# Reading an antibody interface with NusA

The starting design is an antibody Fv whose VH and VL loops sit against a largely helical surface of its target, the probable transcription termination protein NusA from Halococcus morrhuae.

Target sequence: MRVTLSDTALRHIALFEDVTGASAVDCLVDDDRVCFLVATGEMSDAIGPDGTTVEQVEERLDKRVSLVENADTAELFVANALAPAVVHNVTISENASTVAYAEVDRADTGVAIGRDGETIETARRLAERQFDIDDIELA

Starting design: VH: EVQLVQSGAEVKKPGSSVKVSCKASGYTFSRYNIGWVRQAPGQGLEWMGYIHPSLGRTHYAQKFQGRVTITADESTTTAYMELSGLTSDDTAVYYCARELYGSGFDYWGQGTTVTVSS VL: EIVLTQSPDFQSVTPKEKVTITCRASQNIGSYLHWYQQKPDQPPKLLIMYAHQSISGVPSRFSGSGSGTDFTLTINGLEAEDAGTYYCQQTYETPDTFGPGTKVDIK

Folding the sequences together gives this model.
Amino acid sequence: MRVTLSDTALRHIALFEDVTGASAVDCLVDDDRVCFLVATGEMSDAIGPDGTTVEQVEERLDKRVSLVENADTAELFVANALAPAVVHNVTISENASTVAYAEVDRADTGVAIGRDGETIETARRLAERQFDIDDIELA
Amino acid sequence: EVQLVQSGAEVKKPGSSVKVSCKASGYTFSRYNIGWVRQAPGQGLEWMGYIHPSLGRTHYAQKFQGRVTITADESTTTAYMELSGLTSDDTAVYYCARELYGSGFDYWGQGTTVTVSS
Amino acid sequence: EIVLTQSPDFQSVTPKEKVTITCRASQNIGSYLHWYQQKPDQPPKLLIMYAHQSISGVPSRFSGSGSGTDFTLTINGLEAEDAGTYYCQQTYETPDTFGPGTKVDIK
Repeated sequence: MRVTLSDTALRHIALFEDVTGASAVDCLVDDDRVCFLVATGEMSDAIGPDGTTVEQVEERLDKRVSLVENADTAELFVANALAPAVVHNVTISENASTVAYAEVDRADTGVAIGRDGETIETARRLAERQFDIDDIELA
Repeated sequence: EVQLVQSGAEVKKPGSSVKVSCKASGYTFSRYNIGWVRQAPGQGLEWMGYIHPSLGRTHYAQKFQGRVTITADESTTTAYMELSGLTSDDTAVYYCARELYGSGFDYWGQGTTVTVSS
Repeated sequence: EIVLTQSPDFQSVTPKEKVTITCRASQNIGSYLHWYQQKPDQPPKLLIMYAHQSISGVPSRFSGSGSGTDFTLTINGLEAEDAGTYYCQQTYETPDTFGPGTKVDIK
């Protein structure tokens, strides 16, 4: 859906697109890291050979960068946002609030949460912005 | 060839306003922001703000918030900057310039001298 | 807002010699730093974008380096036509800000 991008996010997207040739549809900016929501099918351009292209983006921003591939459905989107964790299934519940229940492979629960919860928190922020999902629960 | 052509010099009294035009040609007007930068005599460059022509999105430097209005007309490919409540401190050359969200200003107008005197 | 300082304020340089101009930012701005040349009674001209990215039509004697807070513009082999004032600009966050300028004269 339509999201509001801050001036800072627009500046980071412009730099990202100049360096990588890939398109970003959203950008989360924190003090020490930036996450780009990359247009579907453009992740390999964004990452580059052996990660060298995304490393150039990191160098220019002087921040850690993470990438999430965009998707047309909420279920695939949530699975993409938890990558590289293996997600077997995503179920969307729309009762009092909208919650995505992600069935993550048991060996990958730590990967889905990420260091200091960064992966799951990033996934929650993107899912809320793009699909109005109120929360993501690991099942 | 990309060109930005600005309106002519103006002499204004304190308390009045000025509106400077910036006619763009040689590129797709809607794809780039137009920024405004001024330079007082013997001084450096001061960023005032920008506009995205098709979306109408603007951002102003806090110093000018409430006094500056930047607009654009896609049909004439012209941007405008209006500054109100003029004082002698506003005497400067005013430039329009093209950029894409912090990419640097790659093309500049010729500048418009605005002189504020009683 | 982000303050930029430049050094030196002024240089008088013999043709063919190397010119070095520095710009320092009050905080980390990554590579969001651009360089301009301004000659008397002319608008600024973009020389370098994103700290070190070259611009088509700008002579190769102009180069930029640095990231974070310390940046350098180098003119490797000064020509008479290079006399003017050089400004750095940050675009990391609004308001965009410019350095105070470095004037370069030909000796």

All structures and binding changes here are computed predictions, not laboratory observations. Numbering runs sequentially along each chain.

VH meets target Asp7, Leu10 and Arg11. VL covers target Arg11, His12 and Leu15, and reaches a second patch, Arg60 to Lys63, where a helix gives way to a loop. Each step edits the template, meaning the best design so far.

## Step 1: VL Tyr32 to Asp

Q: VL Tyr32 rests against target Arg11, His12, Leu15 and Leu61, and hydrogen-bonds to His12 and the Arg11 backbone. With Asp here, is binding increased, decreased or unchanged?

A: Predicted binding is greatly decreased, and the template stays. The variant cannot be placed reliably on the target. A short, charged side chain probably cannot replace a ring that spans both patches.

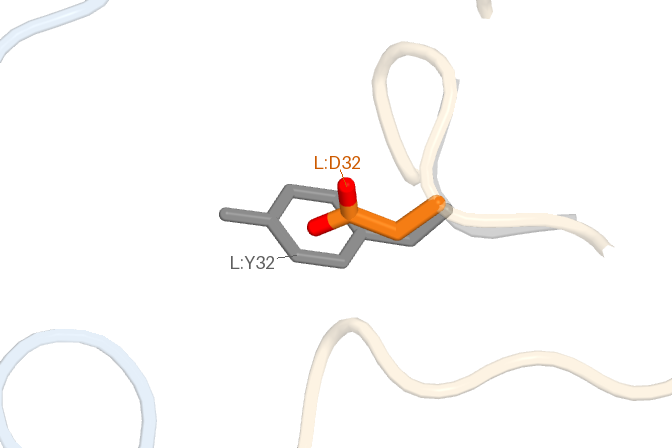
VL Tyr32 to Asp, with the template overlaid on the new pose; close-ups show old side chains in gray, new ones in orange and any target residues in blue. The close-ups each come from a single predicted structure, whose polar contacts are dashed; some don't hold up in repeat predictions, and the text doesn't count them.

## Step 2: VL Asn28 to Gln

Q: VL Asn28 lies against target Asp62 and hydrogen-bonds to it. Does changing it to Gln hurt binding?

A: Yes, it is predicted to hurt badly, so the edit is dropped. No dependable pose emerges. Gln keeps the amide but adds a carbon, which may put that group out of position.

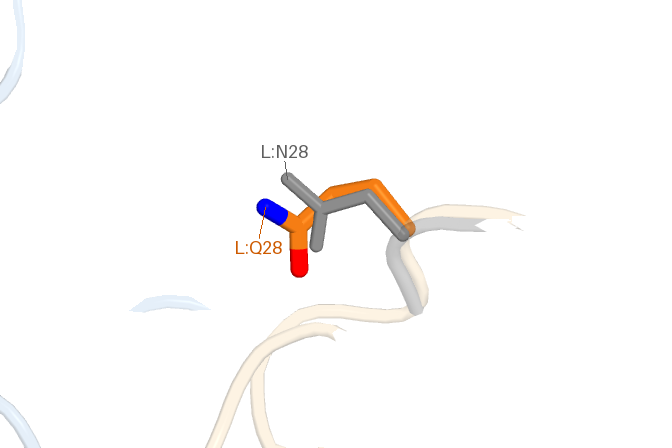
VL Asn28 to Gln, with the template overlaid on the new pose.

## Step 3: VL Asn28 to Tyr

Q: I'm worried that VL Asn28 to Tyr, replacing the same partner of target Asp62, might wreck binding. Should I be?

A: Yes, binding is predicted to worsen sharply, and the template stands. The binder's placement is again uncertain. A rigid, neutral ring may be a poor match for this acidic loop residue.

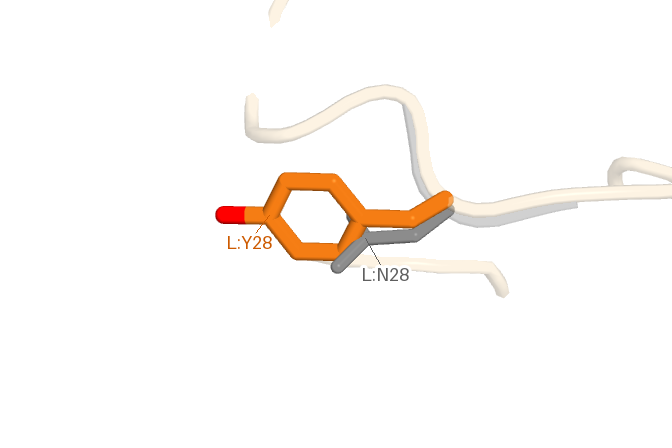
VL Asn28 to Tyr, with the template superimposed on the new pose.

## Step 4: VL Asn28 to Arg

Q: Would VL Asn28 to Arg, giving up the amide that bonds to target Asp62, disrupt binding?

A: No, it greatly enhances predicted binding and enters the template. VL Arg28 forms a salt bridge with target Asp62, suggesting that positive charge supplies what Gln and Tyr lack. The gain comes even though VH Arg57 lets go of target Leu10, and VL Tyr92 of target His12 and Lys63.

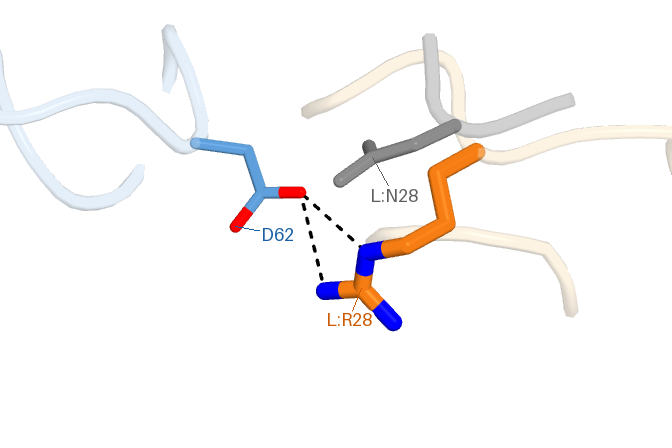
VL Asn28 to Arg, with target Asp62.

## Step 5: VH His52 to Phe

Q: VH His52 only grazes target Leu10. Does Phe leave binding increased, decreased or unchanged?

A: Decreased, in the prediction, so the edit is not kept. The ring presses on target Asp7 and Leu10. Meanwhile VH Tyr50 trades its hydrogen bond to target Asp7 for contact with Arg11, and VL Tyr32 stops packing against that arginine. The added contact may cost more than it brings.

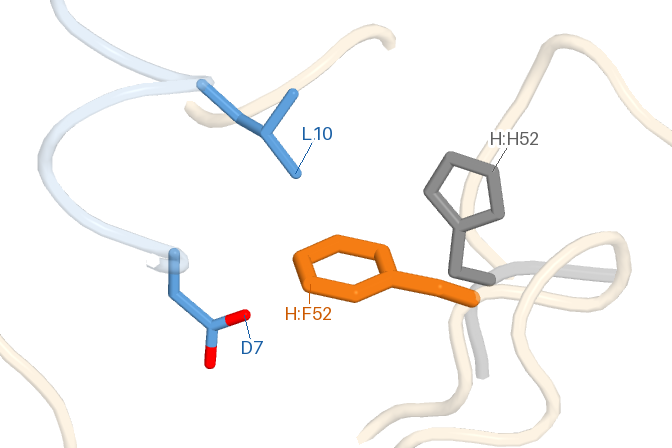
VH His52 to Phe, with target Asp7 and Leu10.

## Step 6: VH His52 to Leu

Q: Does replacing VH His52, at the edge of target Leu10, with Leu hurt binding?

A: Yes, modelled binding weakens, and the template stays. Leu likewise just brushes target Leu10. Some contacts appear elsewhere, but VL Tyr32 loses its packing with target Arg11 and VL Gln53 its hydrogen bond to target Asp18, so the harm may be indirect.

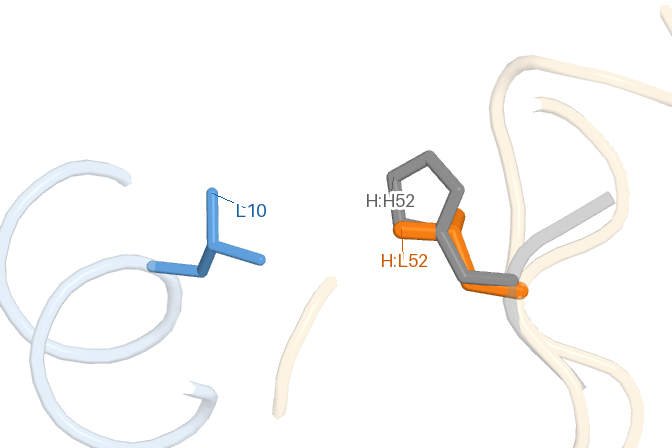
VH His52 to Leu, with target Leu10.

## Step 7: VL Tyr32 to His

Q: VL Tyr32 nestles among target Arg11, His12, Leu15 and Leu61. Should I worry that His might wreck binding?

A: Yes, binding is predicted to become far worse, and Tyr remains. There is no trustworthy pose from which to read contacts. A smaller, more polar ring apparently cannot match the reach and hydroxyl of Tyr.

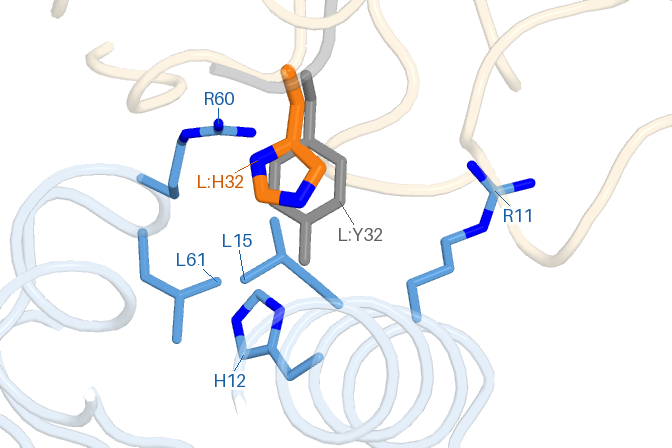
VL Tyr32 to His, with target Arg11, His12, Leu15, Arg60 and Leu61.

## Step 8: VH His52 to Ile

Q: Would Ile in place of VH His52, which lightly touches target Leu10, disrupt binding?

A: No, it enhances computed binding and is carried forward. Ile only skims target Asp7 and Leu10, so contacts do not explain the gain. Since Phe and Leu both do worse, its branching near the backbone may matter more than hydrophobicity.

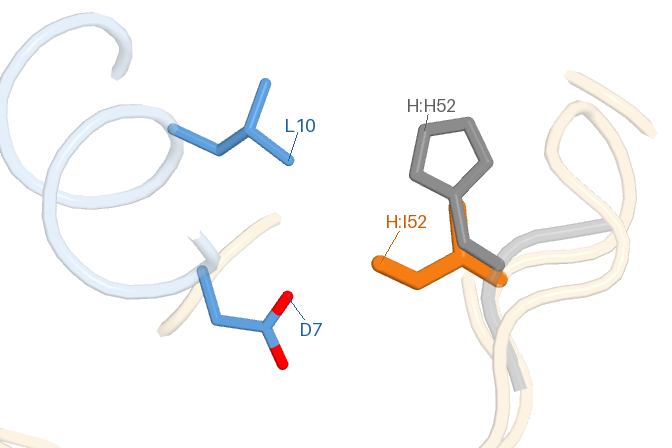
VH His52 to Ile, with target Asp7 and Leu10.

## Step 9: VL His52 to Ser

Q: On the other chain, VL His52 makes marginal contact with target Arg60. Is binding increased, decreased or unchanged with Ser?

A: Predicted binding is decreased, and the template holds. Ser finds no lasting partner. Target Arg60 gains a hydrogen bond to the VL Tyr50 backbone but loses one to VL Gln53, and VL Tyr50 slips off target Leu15. Ser seems to offer nothing to offset the losses.

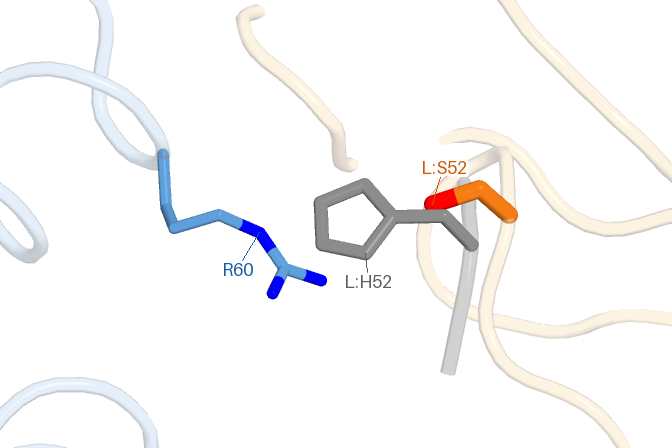
VL His52 to Ser, with target Arg60.

## Step 10: VL His52 to Asp

Q: Does changing VL His52, on the fringe of target Arg60, to Asp hurt binding?

A: No, it is predicted to help, and Asp joins the template. It forms a salt bridge with target Arg60, which switches hydrogen-bond partners just as it does with Ser. That shared switch points to the charge pair as the likely benefit.

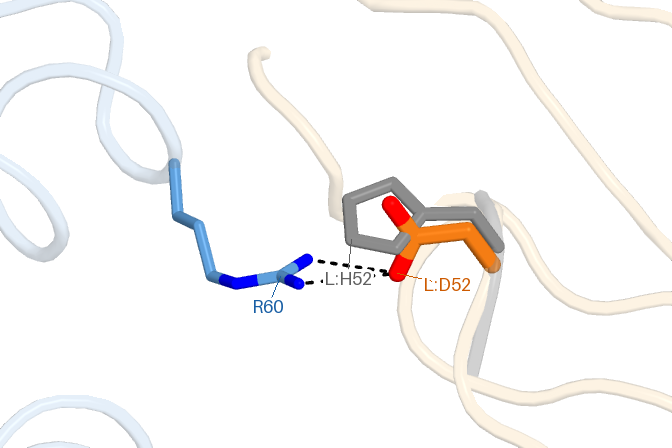
VL His52 to Asp, with target Arg60.

## Step 11: VL Asp52 to Glu, Gln53 to Tyr and Thr94 to Lys

Q: VL Asp52 pairs with target Arg60, VL Gln53 hydrogen-bonds to target Asp18, and VL Thr94 grazes target Arg11. Should I worry about making them Glu, Tyr and Lys, respectively?

A: Yes, binding is predicted to worsen severely, and none is kept. The model settles on no convincing pose. Losing the bond to target Asp18 or placing Lys near target Arg11 could contribute, but the edits cannot be judged separately.

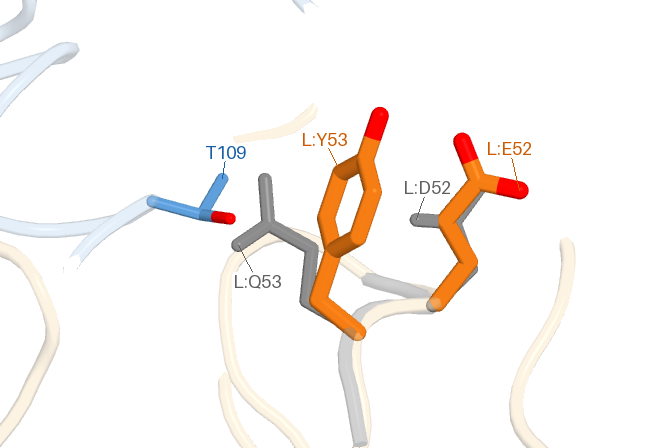
VL Gln53 to Tyr and Asp52 to Glu, with target Thr109 and the template overlaid on the new pose.

## Step 12: VL Gly30 to Phe, Ser31 to Gln and Met49 to Lys

Q: VL Gly30 skims target Arg60, Leu61 and Asp62. VL Ser31 lies against target Arg60, their backbones hydrogen-bonded, while VL Met49 has no steady target partner. Would Phe30, Gln31 and Lys49 together disrupt binding?

A: Yes, modelled binding is heavily disrupted, and the template stays. VL Phe30 rests on target Leu61 and Asp62, VL Gln31 hydrogen-bonds to target Arg60, and VL Lys49 pairs with target Asp18. However, the backbone bonds from VL positions 31 and 50 to target Arg60 disappear. Added bulk may spoil a close fit, though no single edit can be blamed.

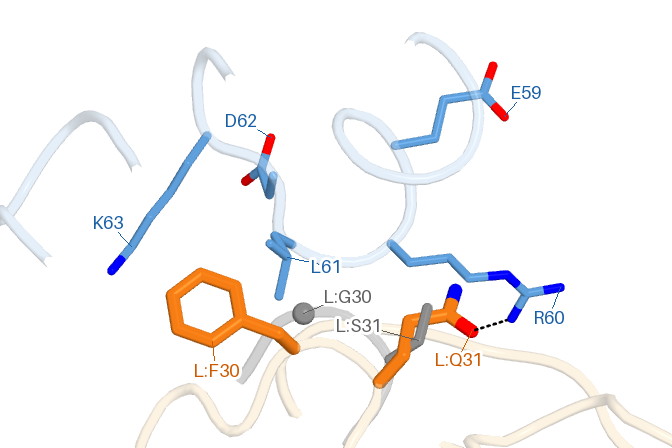
VL Gly30 to Phe and Ser31 to Gln, with target Glu59 through Lys63.

## Step 13: VH Leu100 to Tyr, VL Met49 to Lys and VL Thr91 to Ser

Q: VH Leu100 brushes target Ala14, VL Met49 makes no lasting target contact, and the VL Thr91 backbone hydrogen-bonds to target Arg11. With Tyr, Lys and Ser, respectively, is binding increased, decreased or unchanged?

A: Increased, by prediction, and all three enter the template. VH Tyr100 settles on target Ala14, VL Lys49 forms a salt bridge with target Asp18, and VL Ser91 keeps the backbone bond. VL Tyr50 also gains contact with target Asp18. Packing and charge pairing may both help, but the credit belongs to the set.

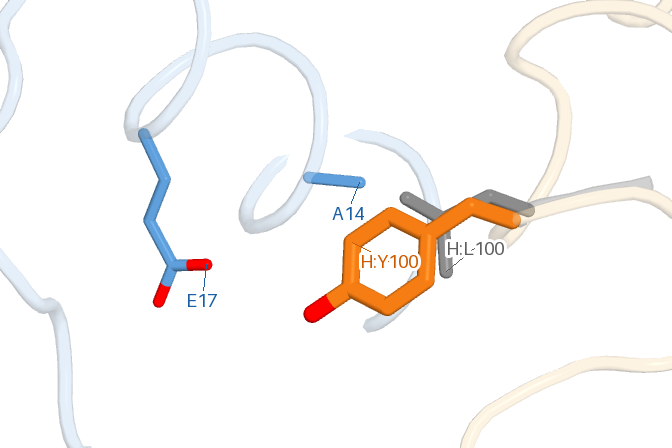
VH Leu100 to Tyr, with target Ala14 and Glu17.

## Step 14: VL Tyr50 to Phe

Q: VL Tyr50 lies on target Leu15 and Asp18, and its backbone bonds to target Arg60. Does Phe hurt binding?

A: No, predicted binding is essentially unchanged, and the template keeps Tyr. Phe preserves those contacts, although VL Tyr32 loses a bond to the target His12 backbone. The hydroxyl at VL position 50 appears dispensable.

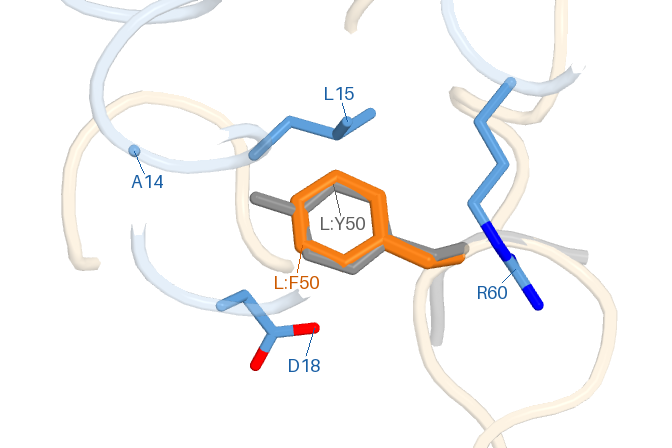
VL Tyr50 to Phe, with target Ala14, Leu15, Asp18 and Arg60.

## Step 15: VL Thr94 to Gln

Q: VL Thr94 hardly reaches target Asp7 and Arg11. I'm worried that Gln might wreck binding. Should I be?

A: No, it seems to leave computed binding alone, so Thr stays. Gln adds a hydrogen bond to target Asp7, perhaps offset by the cost of shedding water and restraining a flexible side chain.

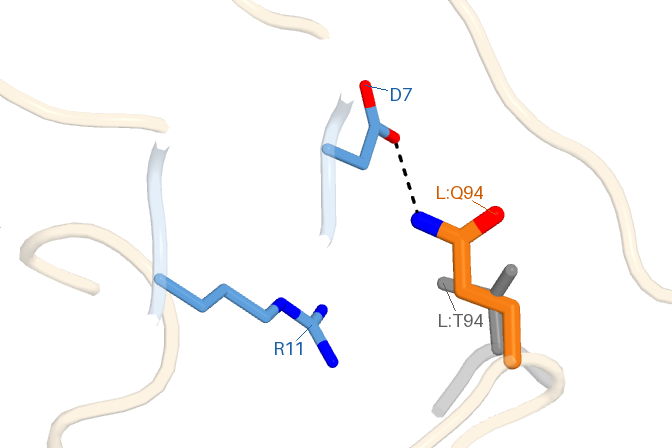
VL Thr94 to Gln, with target Asp7 and Arg11.

## What this target wants from a binder

The best design comes from step 13 and is predicted to bind far better than the start. It carries VH Ile52 and Tyr100, with VL Arg28, Lys49, Asp52 and Ser91.

Final design: VH: EVQLVQSGAEVKKPGSSVKVSCKASGYTFSRYNIGWVRQAPGQGLEWMGYIIPSLGRTHYAQKFQGRVTITADESTTTAYMELSGLTSDDTAVYYCAREYYGSGFDYWGQGTTVTVSS VL: EIVLTQSPDFQSVTPKEKVTITCRASQRIGSYLHWYQQKPDQPPKLLIKYADQSISGVPSRFSGSGSGTDFTLTINGLEAEDAGTYYCQQSYETPDTFGPGTKVDIK

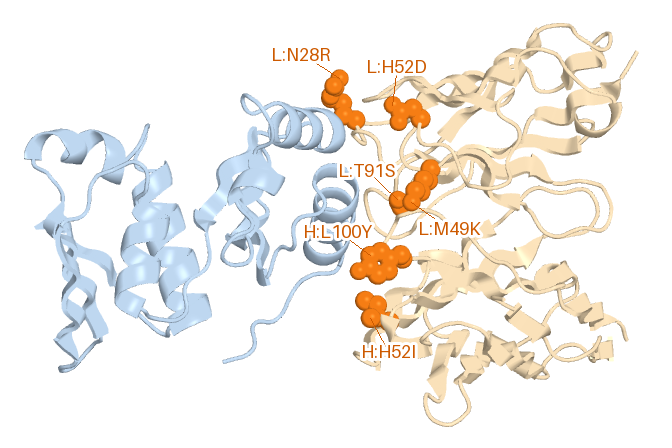
The final complex, with the target pale blue, the binder pale orange and side chains that differ from the start as orange spheres.

The predictions favor an aromatic center: Tyr at VL position 32 bridging both target patches, Tyr or Phe at VL position 50 over target Leu15, and VH Tyr100 and Tyr101 covering target Ala14, Leu10 and Arg11.

Around it, they favor complementary charges. The clearest cases are VL Arg28 with target Asp62 and VL Asp52 with target Arg60. The final model also pairs VL Lys49 with target Asp18, VH Arg57 with target Asp7, and both VH Glu99 and VL Asp96 with target Arg11. At VH position 52, Ile is preferred to His, Leu or Phe.

They argue against shrinking VL Tyr32, putting Gln or Tyr at VL position 28 and, less certainly, enlarging VL Gly30 and Ser31 together, where the binder's backbone runs close to target Arg60.